Researcher: The starting nanobody is QVQLVESGGGLVQAGGSLRLSCAASGATSYLGYMTWFRQAPGKEREFVAAVNVAVGITTYLPSVKGRFTISRDNAKNTVYLQMSSLKPEDTAVYYCGGISVFAPRESLEPNYWGQGTQVTVSS
Its target, a PBS lyase from Streptomyces or possibly one domain of it, is MVMEYGQRWGFAADSGRLGAAVGEAMRAVEALSDTVECTVEGYQQALETLHRYPDDEVTAVLRRGWETLPESAYPDRWGVVQVLTDLQITSATEVFETILTTPIPPERTPEYAYPYSTVGEEITLRTTAVEGLTRLAAEDDPGAVELLIRHVTDDDRSIQTACVRALRDLGEDAGVDVSPLVPDDVQELLRRPG

Predicted starting complex, target first:
């Protein structure tokens, strides 16, 4: 149990009790894939524990996870981004920016051996970061709004679409009209309900 | 817990087409991929196709590439397998699978399985 946290999430190991709390959040978010009510409460408790620490210190540990986890460790990399998203702390904006501006590496999955796609996973890390920015923007974080606007013209179509949908949803609540900034075919997505 | 329910199987003549559907319900937020596998009589279950649910990138078993198309309707949490140019060797029980975001990448097996739907291709 204790060895598991220090061994698996080494990026948190040197951060004492905060590192242990981050390790608990990482374990708890993974457990949500089994979808039991006790698991949801455990994750909520792990997030509440992290909120007892300064936001910038929590962000620093999770940023170290993003920076040091290998590309092959997608589940853990996604967990880092998802925990930051669920924390809804303003300091996470800098990590989301780093994720969105980091070039997507070429496909590494062996052809025919796996259902997996590393390009797909890298894009998903970025659309998860867009969700994190969306939640911050919904709470009037101007840095998050600015980043969403910047990426409506992102080279990757999935990231572009995620940002456009995020701004459409915020526009319904925050009054930002993004229609002039997007291609005509993407503007149709802005008009759809939901 | 994710539930997967397949439909659309049946009997079809060689050269024909068939579309399978798989509806996902329950805690689908942590699905990373939706997949199709198949199992012919006396053979092991084999991967057929997968789609990354967030971005729509697809992968295929080589023998079905160009004949089968996997797609997903994100709004309905439903994946489809459009099968065309069917051959008798495509006869199998087809299973929908769901792979968790957290599945170890060395694992090739879905975390969740549907009940399967029979596809029979007659010559």
């Amino acid at each position: 149990m204790v060895m598991e946290y220090g061994q698996r999430w080494g990026f948190a190991a040197d951060s004492g009790r905060l590192g242990a709390a981050v390790g608990e959040a990482m374990r708890a978010v993974e457990a949500l894939s089994d979808t039991v009510e006790c698991t949801v409460e455990g994750y909520q408790q792990a997030l509440e524990t992290l909120h007892r620490y300064p936001d910038d210190e929590v962000t620093a540990v999770l940023r170290r996870g993003w920076e040091t986890l290998p590309e092959s460790a997608y589940p853990d990399r996604w967990g880092v981004v998802q925990v930051l998203t669920d924390l809804q702390i303003t300091s996470a904006t800098e990590v989301f920016e780093t994720i969105l501006t980091t070039p997507i590496p070429p496909e590494r999955t062996p052809e025919y051996a796996y259902p997996y796609s590393t390009v797909g996973e890298e894009i998903t890390l970025r659309t998860t970061a867009v969700e994190g920015l969306t939640r911050l923007a919904a709470e009037d974080d101007p840095g998050a709004v600015e980043l969403l606007i910047r990426h409506v013209t992102d080279d990757d179509r999935s990231i572009q679409t995620a940002c456009v949908r995020a701004l459409r949803d915020l526009g319904e609540d925050a009054g930002v009209d993004v229609s002039p900034l997007v291609p005509d075919d993407v503007q149709e997505l802005l008009r759809r309900p939901g | 817990q994710v539930q997967l329910v397949e439909s659309g199987g049946g009997l079809v003549q060689a050269g024909g087409s068939l579309r399978l559907s798989c509806a996902a319900s329950g805690a689908t937020s942590y699905l990373g991929y939706m997949t199709w596998f198949r199992q012919a009589p006396g053979k092991e279950r084999e991967f057929v196709a997968a789609v990354n649910v967030a971005v729509g990138i697809t992968t295929y078993l080589p023998s079905v590439k160009g004949r089968f198309t996997i797609s997903r309707d994100n709004a309905k949490n439903t994946v489809y397998l459009q099968m065309s140019s069917l051959k008798p060797e495509d006869t199998a029980v087809y299973y929908c699978g769901g792979i968790s975001v957290f599945a170890p990448r060395e694992s090739l097996e879905p975390n969740y399985w549907g009940q399967g739907t029979q596809v029979t291709v007659s010559s």
How does the binder sit?

Modeller: Numbering each chain sequentially, binder Y30 and F102 lie against a helical patch around target W78. Binder Y33, F47, A50, T59 and I99 surround the target loop bearing P115 and Y116, while binder Y33 and R105 both engage target E121. CDR2 also reaches the target helix running through V119 and T124. These structures, and every effect on binding that follows, are computed rather than measured.

Researcher: What does Y30S do to this starting template?

Modeller: It is predicted to weaken binding greatly. The tyrosine rests against target L32, S33 and W78, whereas serine only grazes S33. The patch probably needs the ring's broad surface.

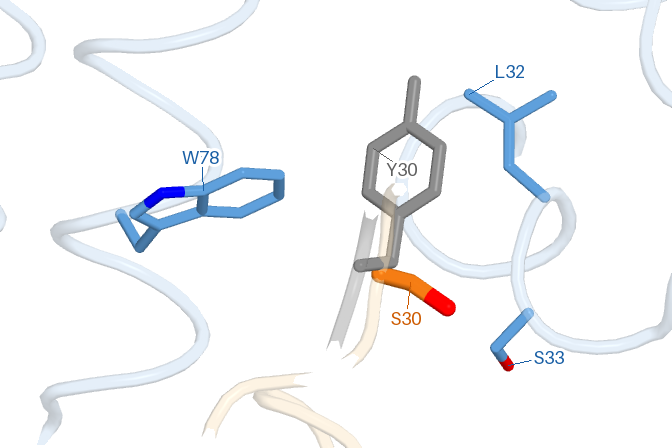
Y30S beside target L32, S33 and W78, with the old side chain gray, the new one orange and target residues blue. Dashes in these pictures mark polar contacts in a single prediction; the discussion ignores those that don't recur across predictions.

Researcher: And S100N, in CDR3?

Modeller: It ranks about level, so the template stays. Asparagine makes fuller contact with target S33 than serine does, to no evident benefit.

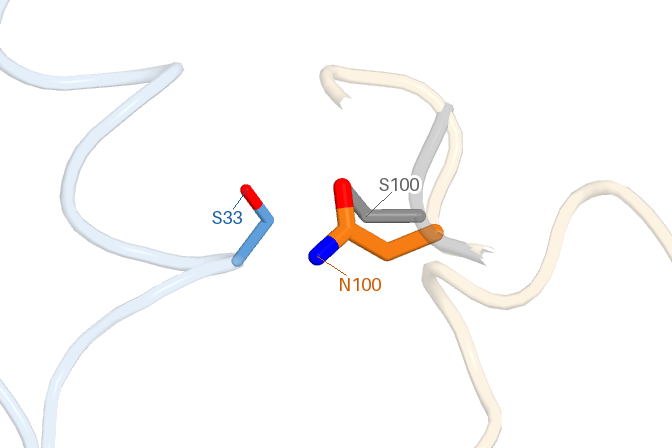
S100N beside target S33.

Researcher: What about F102M+A103H+L108V?

Modeller: This design ranks higher and becomes the template. Methionine keeps phenylalanine's contacts with target V29, E30, P75 and W78 and adds G79, perhaps because a flexible chain follows the surface better. Histidine, like alanine, only brushes target P75 and Y116, and valine meets target P115 where leucine met Y114. Binder S100 and N111 also gain hydrogen bonds to target D34. No single mutation can take the credit.

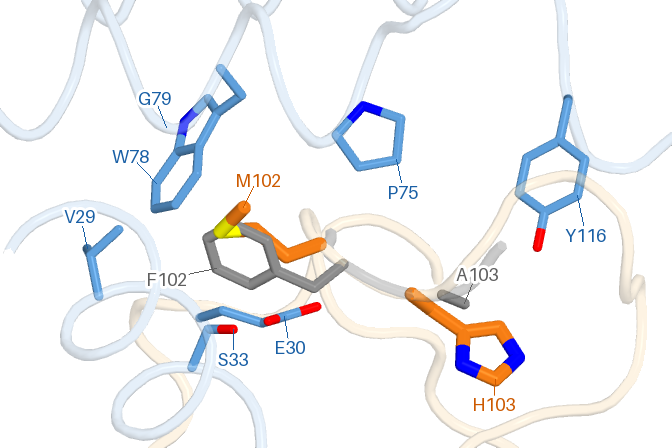
F102M and A103H near target V29, E30, P75, W78 and Y116.

Researcher: How does Y30M+I99M+V108F fare?

Modeller: It is strongly disfavored by the calculation, which cannot place the binder reliably. In the template, binder Y30 covers target L32, S33 and W78, while binder I99 and V108 meet target P115. Reshaping both patches may spoil the fit, but there are no dependable new contacts to inspect.

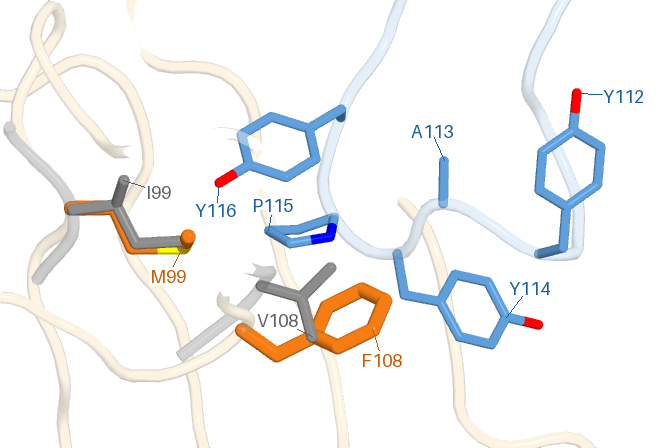
V108F and I99M by the target loop from Y112 to Y116.

Researcher: What happens with A54D, in CDR2?

Modeller: It is predicted to strengthen binding, and joins the template. Alanine only skims target T124, T127 and S158, whereas aspartate hydrogen-bonds to both threonines. A short carboxylate is a good acceptor for their hydroxyls, which likely explains the gain. Binder Y33 and T59 also recover hydrogen bonds to the target backbone.

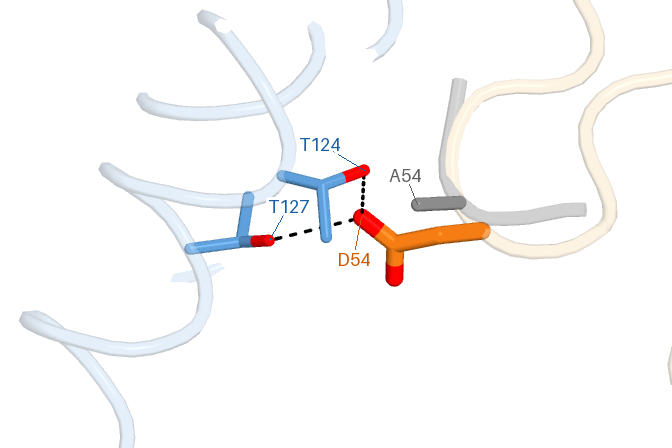
A54D beside target T124 and T127.

Researcher: And Y33H+D54N+T59S?

Modeller: That ranks far lower. Histidine bonds to the backbone of target P115 but gives up tyrosine's contacts with target Y116, S117 and E121. Asparagine loses the bonds to target T124 and T127, and serine loses threonine's bond to the P115 backbone. Even similar polar groups seem not to be interchangeable here, though the blame cannot be divided.

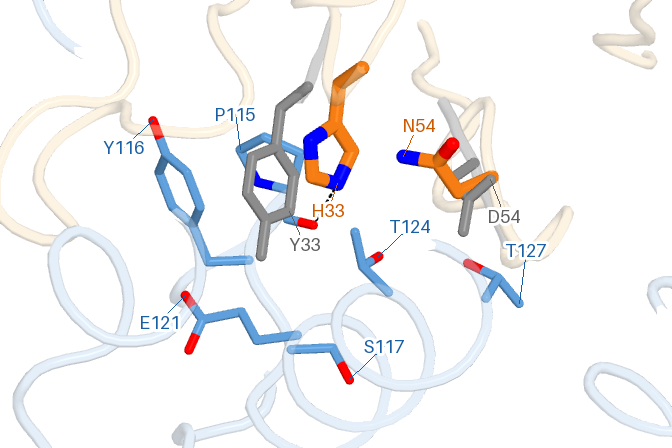
Y33H and D54N near target P115, Y116, E121, T124 and T127.

Researcher: What does D54Y+V55T+S107V give?

Modeller: It is expected to hurt considerably. Tyrosine leans on target T124 without aspartate's hydrogen bonds. Threonine keeps valine's contacts with target G120 and I123, though it brings a hydroxyl to a greasy spot. At binder 107 the bond to target Y116 survives, since it comes from the binder's backbone.

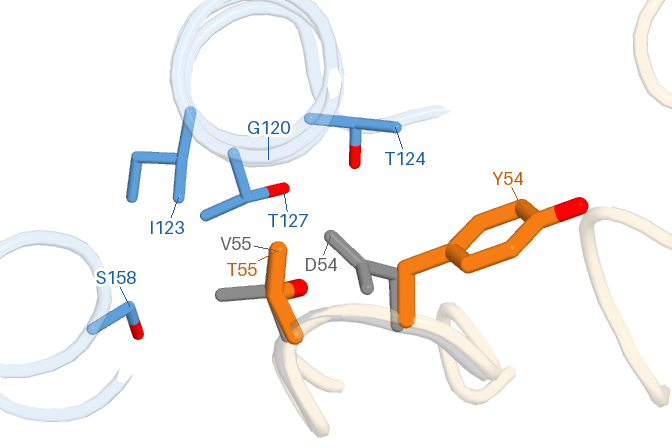
V55T and D54Y near target G120, I123, T124 and T127.

Researcher: How about V108A+N111G+Y112I, all in the binder's CDR3?

Modeller: It ranks lower than the template. Alanine lacks valine's snug contact with target Y114 and P115, and glycine, like asparagine, hardly meets the target. Isoleucine touches target T35 but has no hydroxyl, and the tyrosine's bonds to T35 and the target D34 backbone disappear. Either the lost packing or the lost bonds could be responsible.

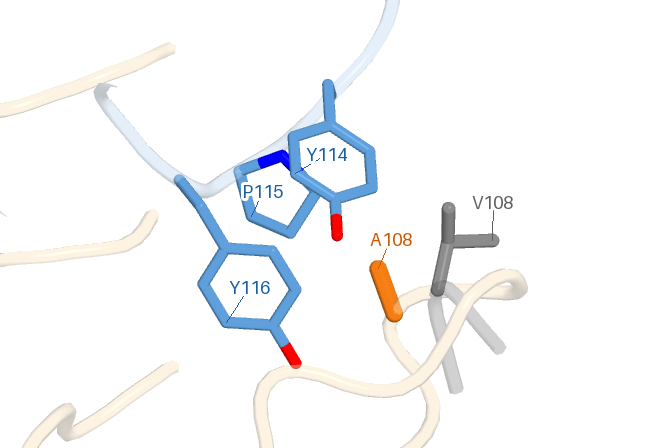
V108A beside target Y114, P115 and Y116.

Researcher: What does D54Y do alone?

Modeller: It is predicted to weaken binding. The ring rests on target T124 in place of aspartate's bonds to T124 and T127, and binder N52 bonding to T124 apparently cannot compensate. The drop is smaller than with D54Y+V55T+S107V, suggesting that V55T, S107V or both carry a further cost.

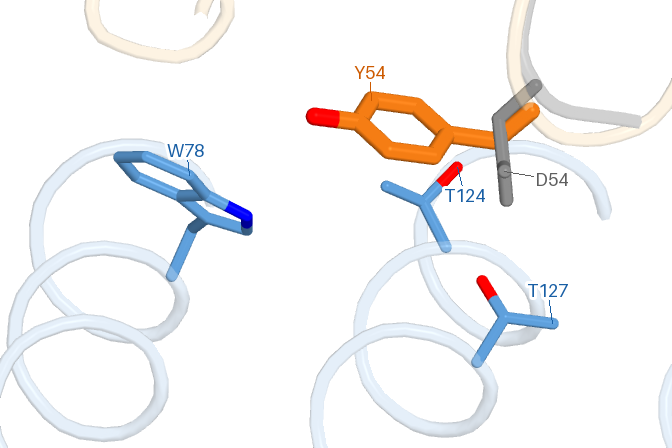
D54Y with target W78, T124 and T127.

Researcher: And A27S, in CDR1?

Modeller: The calculation is essentially indifferent, and alanine stays. Both small side chains sit against target T35, and the added hydroxyl finds no bonding partner on the target.

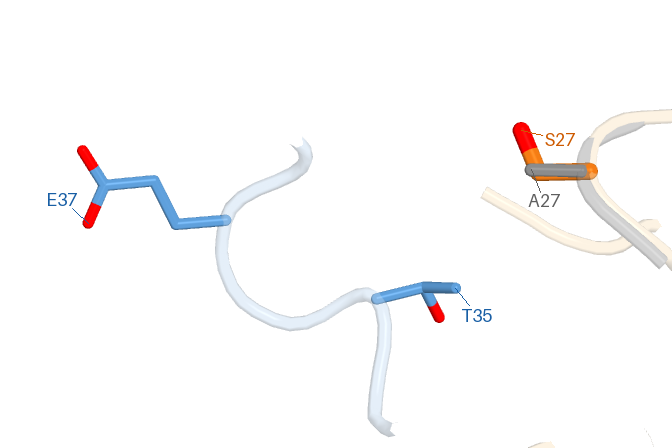
A27S near target T35 and E37.

Researcher: What about M102I?

Modeller: It is predicted to destabilize the complex markedly. Isoleucine retains target E30, S33, P75 and W78 but misses V29 and G79, and binder Y33 and D54 lose contacts too. Methionine and the original phenylalanine both reach V29, so a shorter side chain that branches near the backbone probably fits poorly despite being hydrophobic.

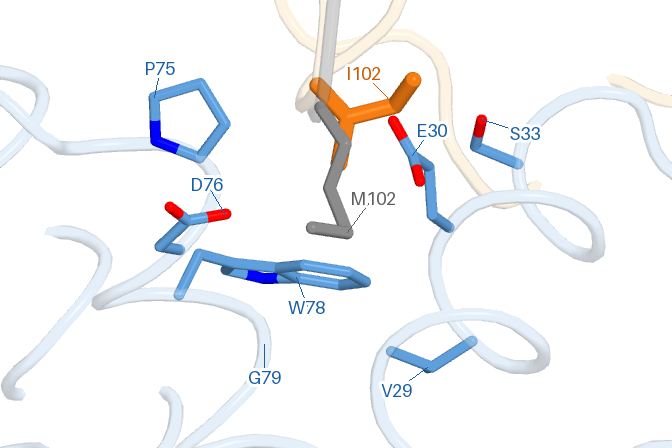
M102I among target V29, E30, S33, P75, W78 and G79.

Researcher: How does Y33L+T59A+R105Y rank?

Modeller: Far lower, with no trustworthy binding arrangement. The mutations remove the binder Y33 hydroxyl and R105 charge that engage target E121, along with the T59 hydroxyl by the target P115 backbone. Losing these polar anchors together is a plausible cause.

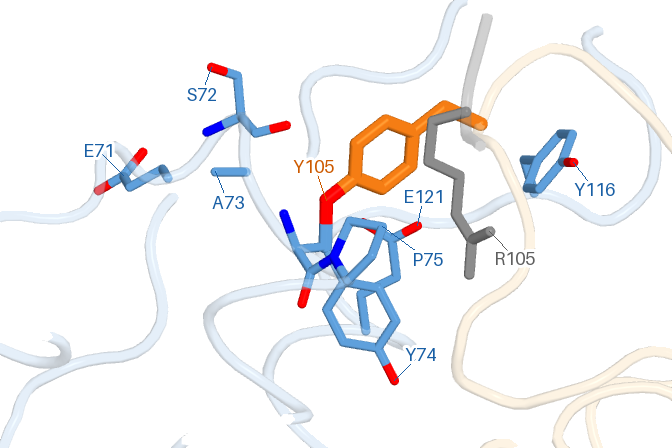
R105Y near target Y74, P75, Y116 and E121.

Researcher: And T59F?

Modeller: The calculation strongly disfavors it. Phenylalanine spreads over target P115, Y116 and S117 but cannot make threonine's hydrogen bond to the P115 backbone. Binder D54 and Y112 also lose bonds, so the ring may be nudging the whole binder.

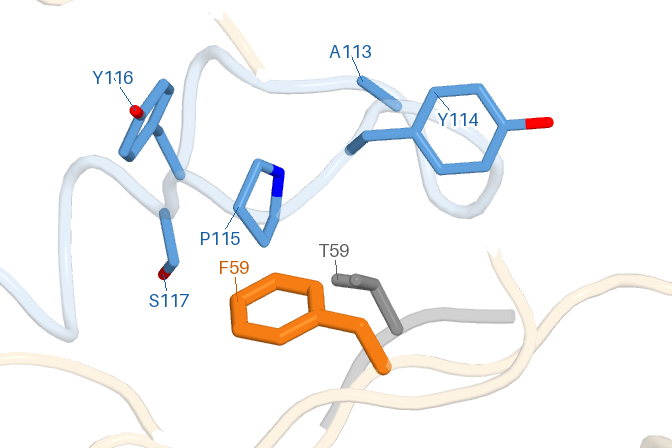
T59F by the target loop from A113 to S117.

Researcher: What does Y33F do?

Modeller: It is predicted to weaken binding sharply. The ring still meets target Y116, but the hydrogen bonds to target E121 and the S117 backbone vanish. Binder R105 also ends up near the like-charged target R108. Since only a hydroxyl is removed, that group appears to be a key anchor.

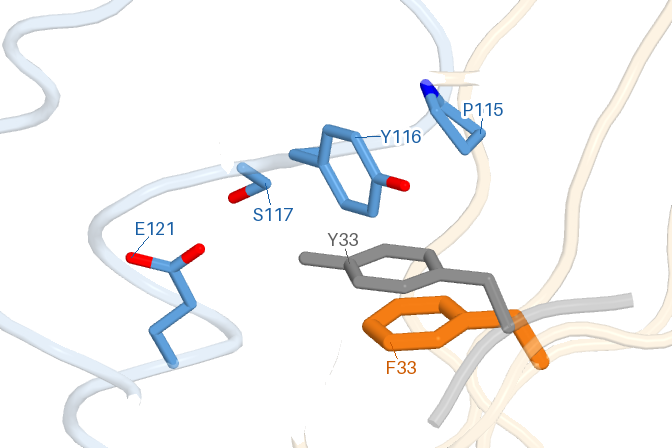
Y33F near target P115, Y116, S117 and E121.

Researcher: How about A27S+A50E+H103F?

Modeller: It ranks much lower, and the binder's placement becomes uncertain. A27S, by target T35, is neutral alone, which casts suspicion on the others. Binder A50 sits against target P115, where a larger, charged glutamate might be buried unfavorably. Binder H103 only brushes target P75 and Y116, but a cost from phenylalanine cannot be excluded.

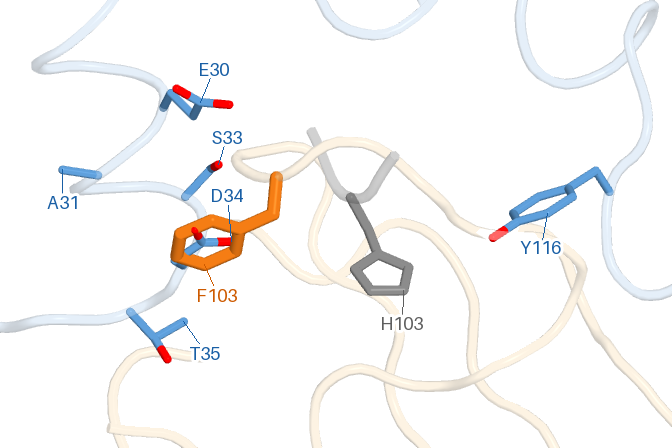
H103F laid onto the template's pose, with target E30, S33, D34, T35 and Y116.

Researcher: And D54S+I57Q+H103A?

Modeller: That is expected to hurt substantially. Serine makes no lasting target contact where aspartate bonds to T124 and T127. Glutamine trades isoleucine's hydrophobic contact with target V119 for G120, while alanine, like histidine, is only lightly engaged. The CDR2 losses are the likelier cause.

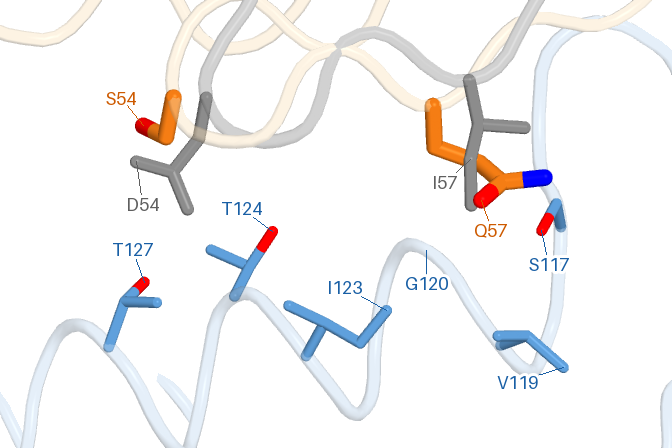
I57Q and D54S near target V119, G120, T124 and T127.

Researcher: What comes of D54E+I57F+I99L?

Modeller: It is heavily disfavored by the calculation. Glutamate keeps the bond to target T127 but merely touches T124. Phenylalanine leaves target V119 for S117 and G120, and leucine holds target P115 but loses Y116. Keeping charge and hydrophobicity seems insufficient when the shapes change.

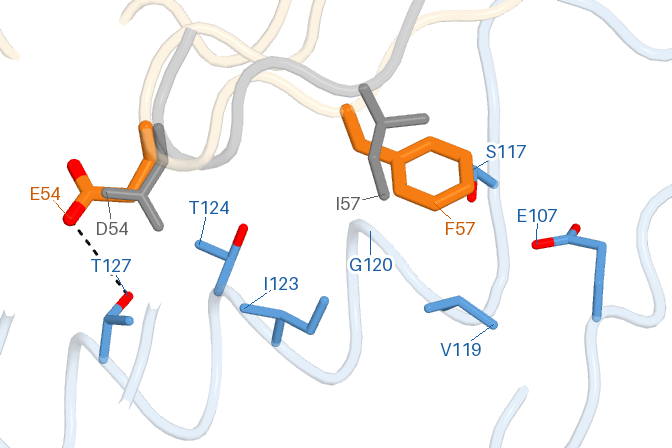
I57F and D54E near target S117, V119, G120, T124 and T127.

Researcher: And S100V+V101R+S107A?

Modeller: It ranks lower, so the template stands. Valine at binder 100 touches target S33 but forfeits serine's bond to target D34. Arginine keeps contact with target W78 yet loses Y74, and alanine preserves the backbone bond to target Y116. The losses at 100 and 101 may explain the result, though neither is isolated.

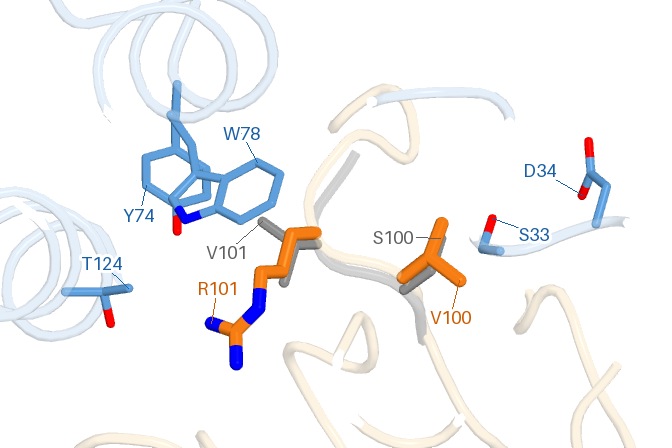
V101R and S100V near target S33, D34, Y74 and W78.

Researcher: Which design comes out best overall?

Modeller: The one carrying A54D+F102M+A103H+L108V. It ranks far higher than the start, with moderate confidence in its predicted interface. Its sequence is QVQLVESGGGLVQAGGSLRLSCAASGATSYLGYMTWFRQAPGKEREFVAAVNVDVGITTYLPSVKGRFTISRDNAKNTVYLQMSSLKPEDTAVYYCGGISVMHPRESVEPNYWGQGTQVTVSS

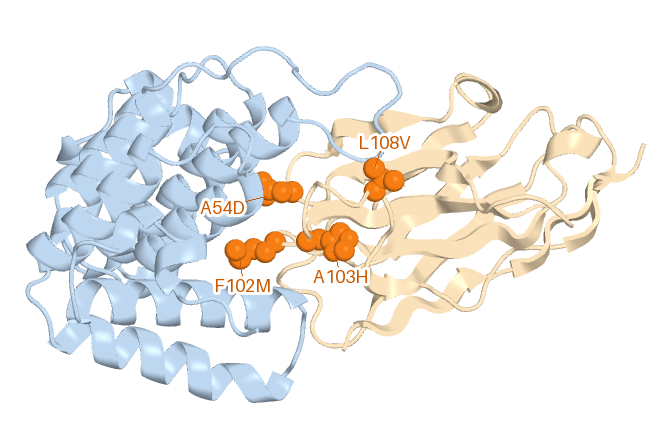
The final complex, with the target pale blue, the binder pale orange and side chains that differ from the start as orange spheres.

Researcher: So what does this target want from a binder?

Modeller: The predictions favor precisely placed polar groups: a tyrosine hydroxyl at binder 33 for target E121 and the S117 backbone, aspartate at 54 for target T124 and T127, and threonine at 59 for the target P115 backbone. Around target W78, they favor a broad ring at binder 30 and a long hydrophobic side chain such as methionine at 102.

With less certainty, because these positions change only in combination, they favor arginine at binder 105 for target E121, alanine at 50 and isoleucine at 99 against target P115, and branched hydrophobic residues at 55, 57 and 108. Binder 27 tolerates serine, and 100 tolerates asparagine in the starting design. The calculation argues against shrinking binder 30, removing the hydroxyl at 33, putting isoleucine at 102, or trading the hydrogen bonds at 54 and 59 for aromatic bulk.